User: The target is the NlpC/P60 domain-containing protein from Methylosinus.

Target sequence: MTHWSTDYIGLPWRAGGRTRDGVDCYGLARLVYAERLGIDLPGYDESYATAEEWVELAALIDGGLAAGPWREIALDEAREYDGLLFRRGGLATHIGLFVAPGLVLHASAGRASAIQRLERVPLALAKILRHSSRP

Starting minibinder: MKYLLLLEDKENGIINVLAIPDSKSEALDELKEYIKKYNYEIKESDESSNKIIYKVFKDGKVYEFEIQKI

Computed backbone of the complex, before any changes:
């Protein structure tokens, strides 16, 4: 009946959050991966809510591409649960999850989590990421 | 072969993915069942394109159901 992503719409925003009581952009991905895939994504201290936190998020993703567990996926090969990494200029500022072609599940500061059309996200899509445990 | 069935709240652009069935006919059946179950009022429909769209109303709000091949 309902697609899995429906369970993750409307979650409140919380900087550093990764539970149904509150999520930030990466925290939403951590929650979904834990509940749906049984994958425990690495986290930052929940006190990270600064520019330093997103610099460390970018470094974590870049390190994960270099040494695992992330691999980069071409746009036409993206599928459910793949990470969508967004940048403003050269700075990685946001991450969401692929739901279907053209659709992203994400949480933005001050807004509940939602599925939106990818073209309505006001950030450039930089990379698509698949966890190495997934084929 | 997959078809995306979604419902968009036209006021805020928020989307619910309802199903991703294997055929257009399954997607359309699910769309019609959803409309009936939740009492949406159909105002317009277009089934002749690569995309099927039902513009609907419920409780004074405008929504669109959409089916497209993916």
């Amino acid at each position: 009946m309902t697609h899995w992503s429906t369970d993750y719409i409307g979650l409140p925003w919380r900087a550093g959050g990764r539970t149904r009581d509150g999520v930030d952009c990466y925290g939403l991905a951590r929650l979904v991966y834990a509940e749906r895939l049984g994958i425990d994504l690495p986290g930052y201290d929940e006190s990270y809510a600064t520019a330093e936190e997103w610099v460390e998020l970018a470094a974590l993703i870049d390190g994960g591409l270099a040494a695992g567990p992330w691999r980069e996926i071409a746009l036409d090969e993206a599928r459910e649960y793949d990470g969508l990494l967004f940048r403003r200029g050269g700075l990685a500022t946001h991450i969401g999850l692929f739901v279907a072609p053209g659709l992203v599940l994400h949480a933005s500061a001050g807004r509940a989590s939602a599925i939106q059309r990818l073209e309505r996200v006001p950030l450039a899509l930089a990379k698509i990421l698949r966890h190495s445990s997934r084929p | 072969m997959k078809y995306l069935l979604l419902l968009e709240d036209k006021e805020n652009g928020i989307i619910n993915v309802l199903a991703i069935p294997d055929s257009k006919s399954e997607a359309l059946d699910e769309l019609k069942e959803y409309i009936k179950k939740y009492n949406y009022e159909i105002k317009e429909s277009d089934e002749s394109s690569n995309k099927i769209i039902y513009k609907v109303f419920k409780d004074g709000k405008v929504y669109e159901f959409e089916i497209q091949k993916i």

Advisor: All structures and binding outcomes here are computed predictions, not measurements.

User: What do the binder mutations I42→V and I70→A do as a first step?

Advisor: Predicted binding is weaker, so the starting sequence remains the working design. Binder I70, in a loop, rests against target P101, and the short alanine loses that contact. Position 42, on strand 3, has no lasting contact in either form. Losing the nonpolar contact at 70 may be the cost, but other contacts also rearrange, and neither mutation is tested alone.

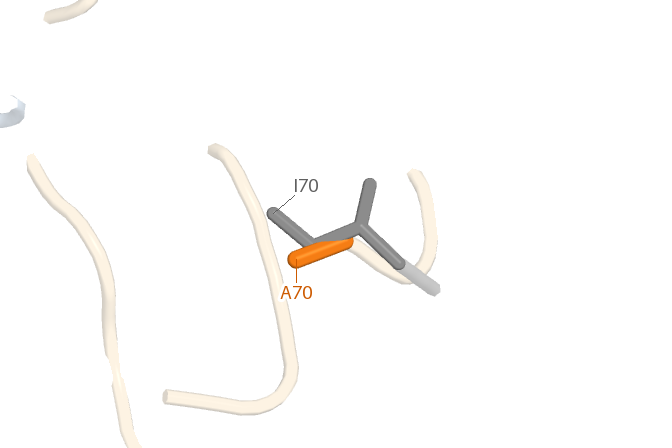
I70→A, with the old binder overlaid on the new pose, the old side chain gray and the new orange; target residues, blue in close-ups, are too distant to appear here. These views use one predicted model apiece and draw its polar contacts as dashes; the discussion ignores those that don't recur across predictions.

User: What about E30→M with E66→R?

Advisor: The pair scores far below the working design. Binder E66, on strand 5, forms a salt bridge with target R117, while E30, on helix 1, only grazes target M1. The variant cannot be placed reliably, so its contacts are unknown. A plausible cause is that arginine at 66 turns attraction to R117 into repulsion.

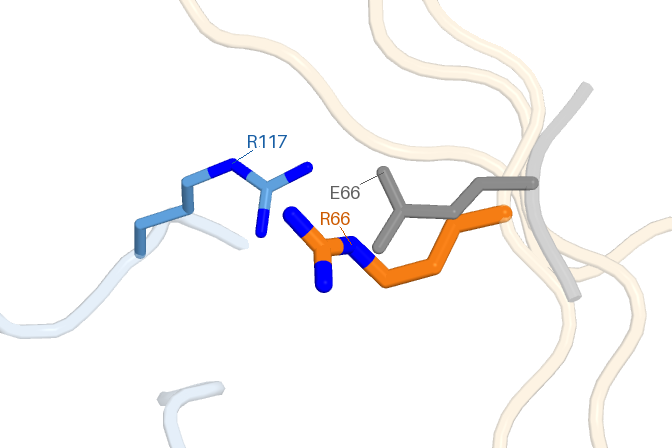
E66→R, shown with target R117.

User: And I14→A, I15→M and I70→Q?

Advisor: The predicted effect is strongly negative. On binder strand 2, A14 gives up isoleucine's contact with target A114. M15 keeps the backbone hydrogen bond to target I115 and the same neighbors, adding Q116, while Q70 only skims target A100 and P101. Reduced packing at 14 and 70 may contribute, as may methionine's flexibility compared with the branched, strand-favoring isoleucine.

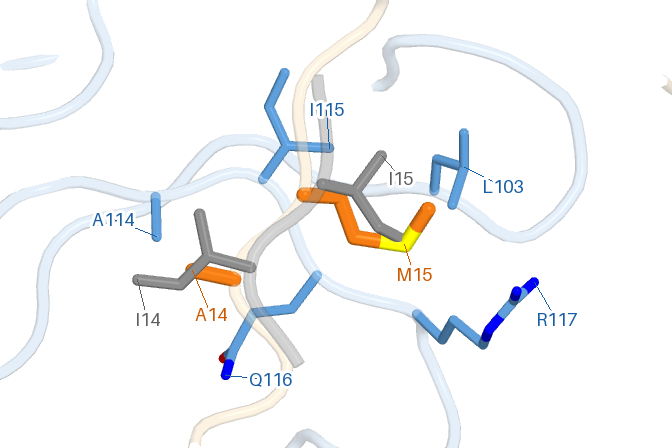
I15→M and I14→A beside target L103, A114, I115, Q116 and R117.

User: How do I15→L, A19→E and I70→T fare?

Advisor: Predicted binding is much weaker. Binder L15 retains isoleucine's partners and adds target Q116. E19, on strand 2, brushes target M1 and T2 where alanine had no stable contact, and T70 hardly reaches target P101. Binder K10 also ends up near target R120, pairing like charges, and binder L4 leaves target L103. These modest changes do not clearly explain so large a drop.

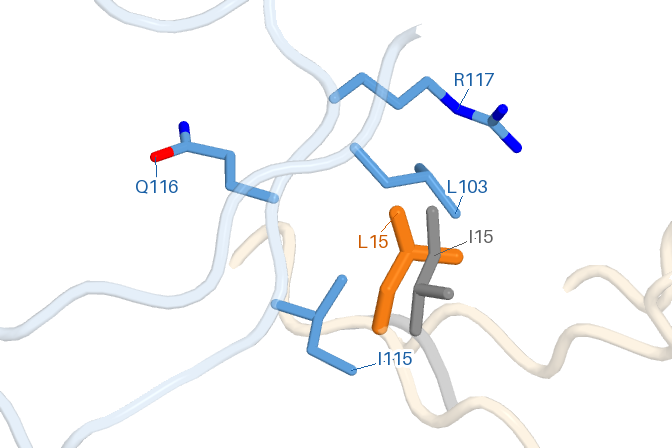
I15→L among target L103, I115, Q116 and R117.

User: What happens with I14→D and V17→I?

Advisor: Predicted binding is stronger, and this becomes the working design. Binder D14 still lies against target A114, and its carboxylate adds a salt bridge to R111 and a hydrogen bond to Q116, which isoleucine's side chain cannot make. Further along strand 2, I17 keeps target H3 and trades V99 for I115. Binder L6 takes over target L103 from binder L4 and I15, and binder N12 gains a backbone hydrogen bond to target Q116. Both a better polar match at 14 and fuller packing at 17 could help, and this step does not separate them.

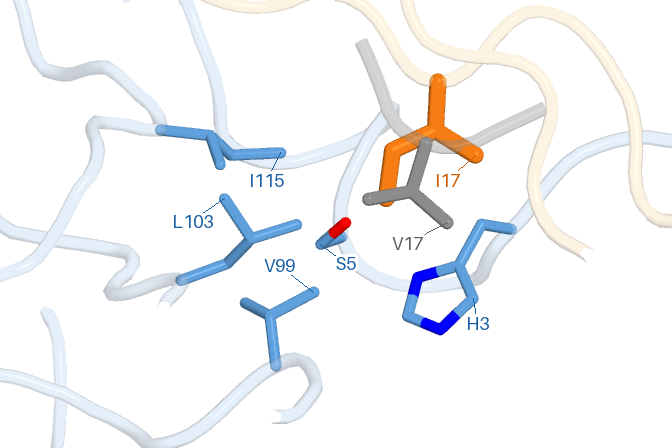
V17→I with target H3, S5, V99, L103 and I115.

User: From there, what do N12→T, D14→N and F57→L do?

Advisor: Predicted binding is essentially unchanged, so the working design stays. In the binder loop, T12 preserves asparagine's backbone hydrogen bonds to target Q116 and R120. N14 loses the salt bridge to target R111 but keeps the A114 contact and Q116 hydrogen bond. Position 57, on strand 4, makes no regular contact before or after. The R111 bridge looks dispensable, although a new one between binder E8 and target R120 could be compensating.

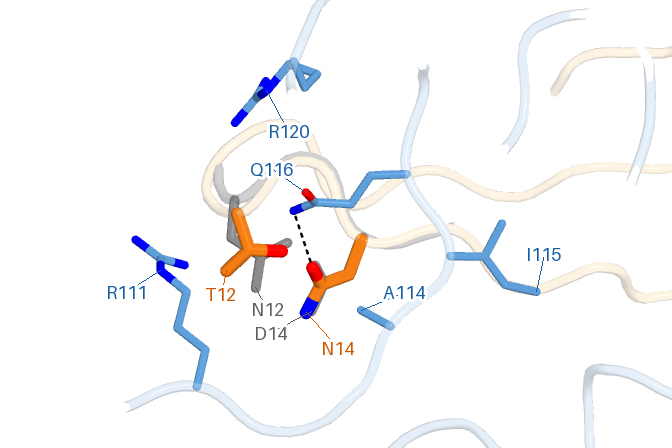
D14→N and N12→T near target R111, A114, I115, Q116 and R120.

User: What if D14→N comes with E33→R?

Advisor: The predicted effect is neutral, and neither is kept. Binder position 33, on helix 1, does not engage the target with either charge. N14 again holds target A114 and Q116 while losing R111, this time with no new bridge elsewhere. That suggests position 14 can do without a negative charge.

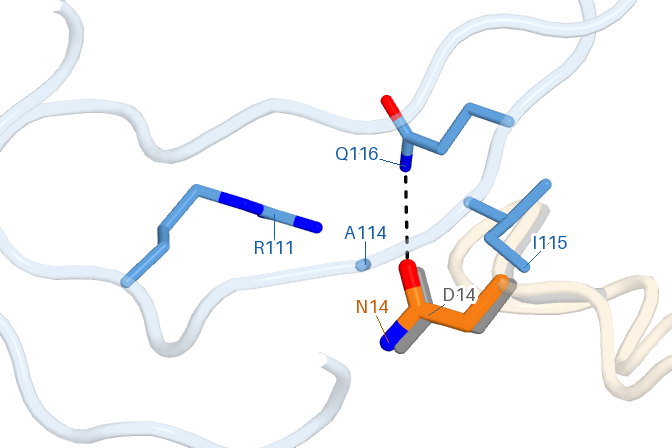
D14→N with target R111, A114, I115 and Q116.

User: How about N12→D, D14→H and I15→T?

Advisor: This variant scores far below the working design. Binder D12 keeps its backbone bond to target Q116 but loses R120. H14 leans on target A114 and Q116 without aspartate's salt bridge or hydrogen bond. T15 retains the backbone pairing with target I115, yet its side chain meets L103 instead of I115, Q116 and R117. The smaller, polar threonine may cover this stretch poorly, though all three positions lose something.

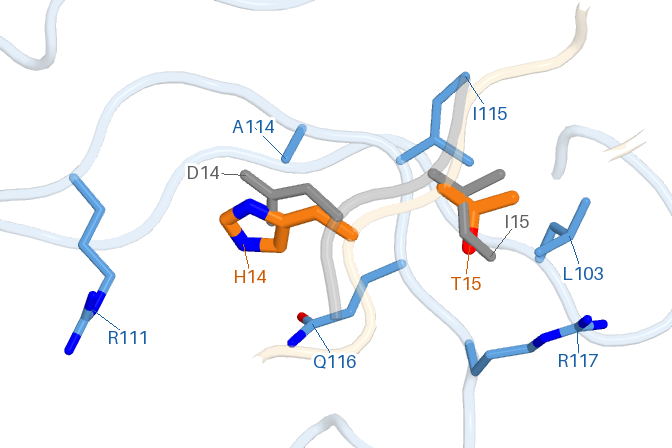
I15→T and D14→H alongside target L103, R111, A114, I115, Q116 and R117.

User: What comes of D14→L and I20→V?

Advisor: The predicted effect is negative. Binder L14 touches target Q116 but loses the hydrogen bond to it, along with the R111 and A114 contacts. Loop residue I20 lay against target M1 and H3, whereas V20 lies against T2 and H3 and forms a backbone hydrogen bond with M1. Since asparagine is tolerated at 14, losing the Q116 bond or A114 contact is a reasonable suspect. Binder K10 also approaches the like-charged target R117.

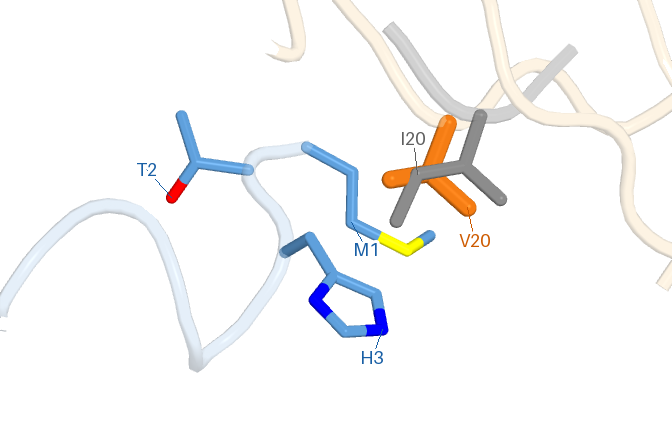
I20→V next to target M1, T2 and H3.

User: And I15→W with N16→M?

Advisor: Predicted binding is far weaker. Binder W15 keeps isoleucine's contacts and adds target L103, while its strand neighbor M16 grazes target T6 and I9, much as asparagine grazed I9. Elsewhere, binder E8 loses its bridge to target R117, and binder N12 its bond to target Q116. The bulky indole may fit only by disturbing the surrounding interface.

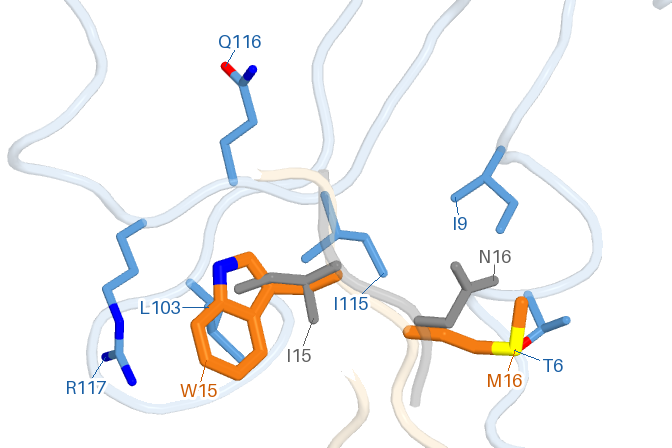
I15→W and N16→M with target T6, I9, L103, I115, Q116 and R117.

User: What does a step with L4→I, E8→L and N16→S give?

Advisor: It has a large negative predicted effect. Binder positions 4 and 16 make only glancing contacts before and after. On strand 1, L8 cannot replace glutamate's salt bridge with target R117. Binder E64 loses its bridge to that arginine too, and binder K51 brings a positive charge close. Poorer charge pairing around R117 seems the likeliest explanation, though E8→L is not isolated.

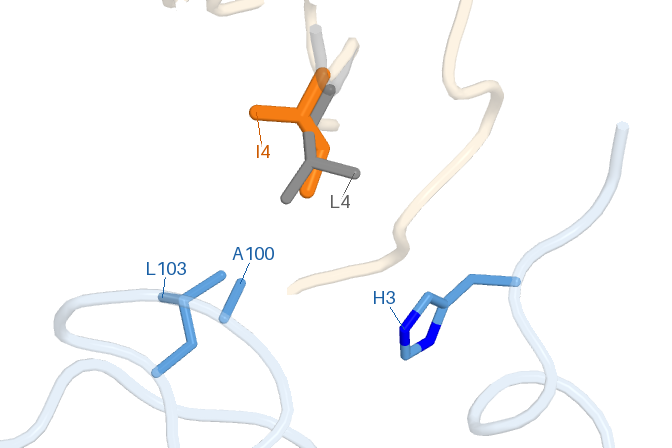
L4→I near target H3, A100 and L103.

User: What about just N12→T and D14→N?

Advisor: They score about level with the working design, which stays. Binder T12 keeps the backbone bonds to target Q116 and R120, and N14 keeps target A114 and Q116 without the R111 bridge. The matching result when F57→L is included suggests that mutation matters little.

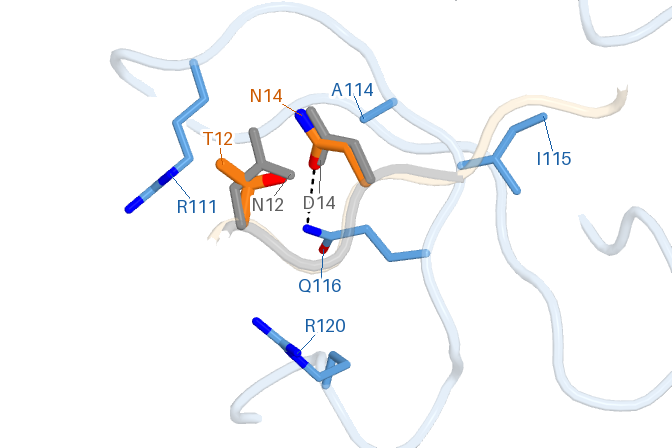
D14→N and N12→T beside target R111, A114, I115, Q116 and R120.

User: How do L4→R, I15→K and Q68→R turn out?

Advisor: Predicted binding is much weaker, and no dependable bound arrangement emerges. In the working design, L4 lightly touches target H3, A100 and L103, I15 covers target I115 through R117, and Q68, on strand 5, hydrogen-bonds to the backbone of target P101. Every mutation here adds positive charge, which probably suits this arginine-rich site poorly, especially at 15, beside target R117.

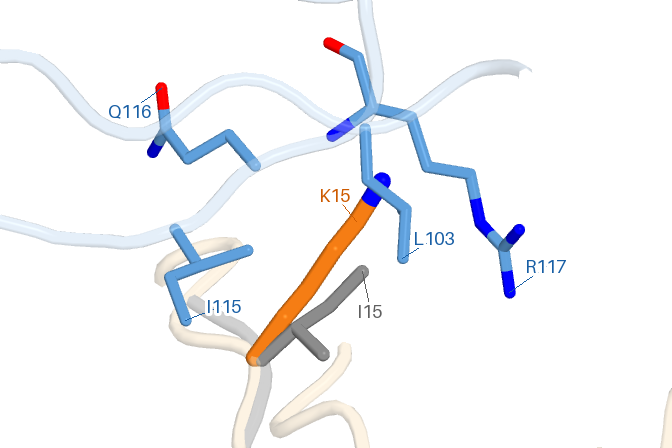
I15→K, with the variant overlaid on the working design's pose, near target L103, I115, Q116 and R117.

User: What do K10→L, Y34→Q and Q68→L do?

Advisor: The predicted effect is positive, and all three join the working design. Binder loop residue K10 only brushed target R120. L10 makes a backbone hydrogen bond to it, and binder E8 gains a salt bridge to the same arginine. Removing lysine's charge plausibly lets R120 settle closer. L68 exchanges the hydrogen bond to target P101 for light contact with nonpolar A100, P101 and L103, and position 34, on helix 1, has no persistent contact either way. No single mutation can take the credit.

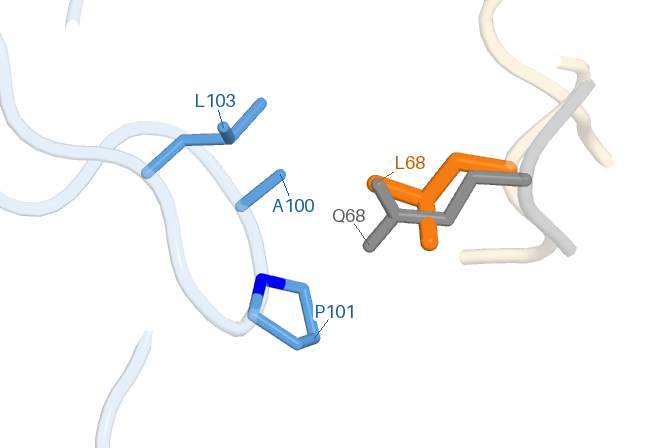
Q68→L with target A100, P101 and L103.

User: On that design, what about D9→Y, I17→Q and I70→W?

Advisor: The variant scores far below it, and the binder shifts on the target. Q17 loses isoleucine's packing against target H3 and I115, merely skimming T6, and Y9, on strand 1, loses aspartate's faint contact with target R120. W70 sits more fully on target A100 and P101, and binder L18 picks up target H3, but binder E8 and L10 lose their links to target R120. A polar side chain at 17 may remove a hydrophobic anchor, though the shift makes causes hard to assign.

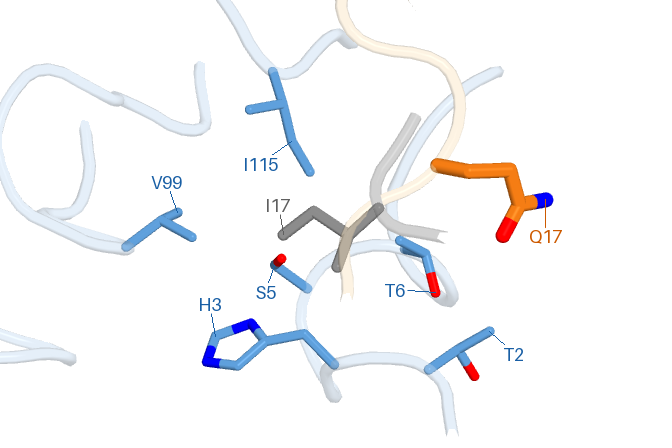
I17→Q among target T2, H3, S5, T6, V99 and I115.

User: And N12→S with I17→V?

Advisor: Predicted binding is weaker. Binder S12 keeps the backbone bond to target Q116 and adds one to R120. V17, a carbon shorter than isoleucine, still meets target H3 but no longer I115. With threonine tolerated at 12, the shorter reach at 17 is the likelier cause, which fits the earlier gain involving V17→I.

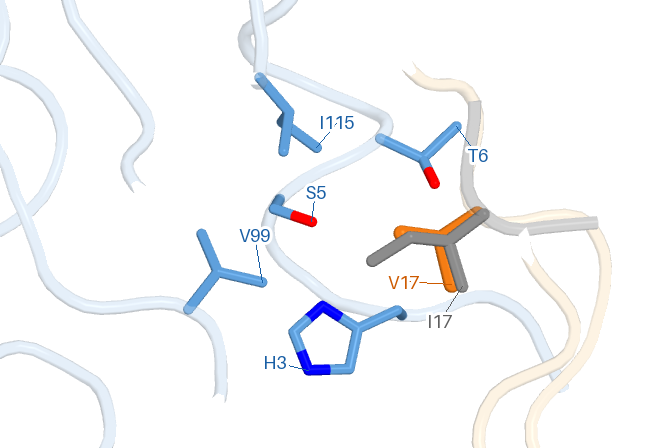
I17→V beside target H3, S5, T6, V99 and I115.

User: What happens with L6→K, E8→D and G13→E?

Advisor: The predicted effect is strongly negative, and the variant has no trustworthy placement. Beforehand, binder L6, on strand 1, rests on target L103, E8 bridges target R117 and R120, and G13, on strand 2, grazes target I115, Q116 and R120. Lysine could spoil a hydrophobic contact, aspartate could fall short of the arginines, and glutamate could crowd the space at glycine. These remain guesses without new contacts to compare.

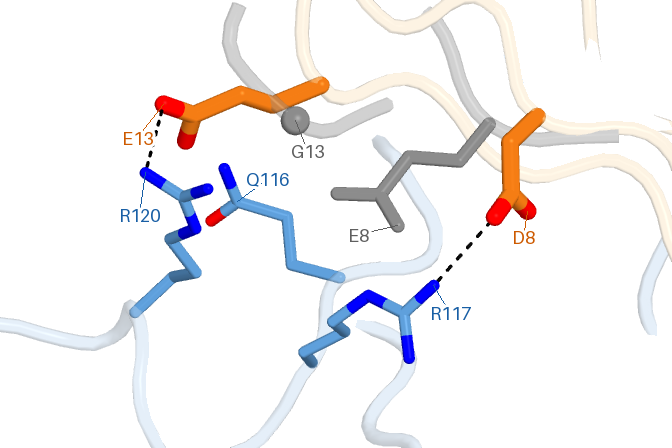
G13→E and E8→D with target Q116, R117 and R120.

User: How do E66→Q and I70→Y compare?

Advisor: They score below the working design. Binder Q66 replaces the salt bridge to target R117 with a hydrogen bond. Y70 lies against target E80 and A100 and hydrogen-bonds to E80, where isoleucine only brushed A100 and P101. The lost charge pairing may outweigh those additions, or tyrosine may carry its own cost.

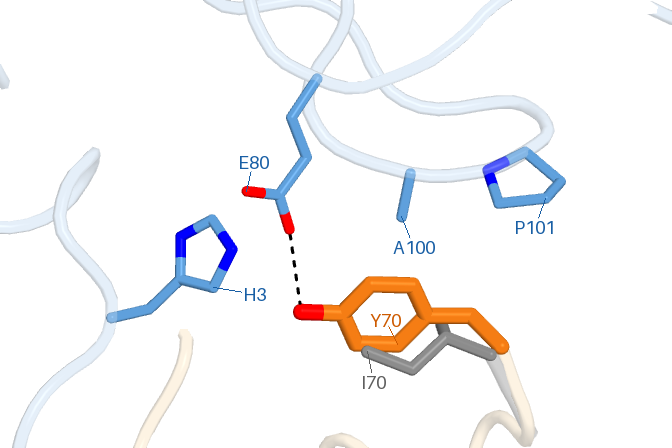
I70→Y near target H3, E80, A100 and P101.

User: Which design is best overall?

Advisor: The one carrying K10→L, I14→D, V17→I, Y34→Q and Q68→L. Its predicted binding is far stronger than the start's, and its interface is modeled with confidence.

Final sequence: MKYLLLLEDLENGDINILAIPDSKSEALDELKEQIKKYNYEIKESDESSNKIIYKVFKDGKVYEFEILKI

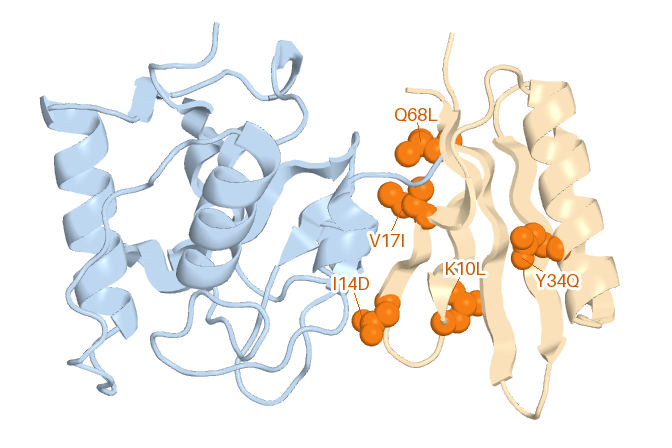
The whole final complex, with the target pale blue, the binder pale orange and side chains that differ from the start as orange spheres.

User: What does this target want from a binder?

Advisor: The predictions favor a binder strand running along target A114 through R117, with the backbone of binder position 15 hydrogen-bonded to target I115. Isoleucine looks best at 15, since every variant replacing it scores far lower, though always with other mutations present. Isoleucine is also favored at 17, where it reaches both target H3 and I115. Position 14 appears to suit a small polar side chain, aspartate or asparagine, that hydrogen-bonds to target Q116. Binder L6 adds nonpolar contact with target L103, as binder I20 does with target M1 and H3.

Around target R117 and R120, the predictions favor glutamates at binder positions 8, 64 and 66, along with a loop making backbone hydrogen bonds at 10 and 12, probably best uncharged at 10. They argue against adding positive charge near these arginines, removing their acidic partners, putting bulky or polar residues at 15, or making 17 shorter or polar.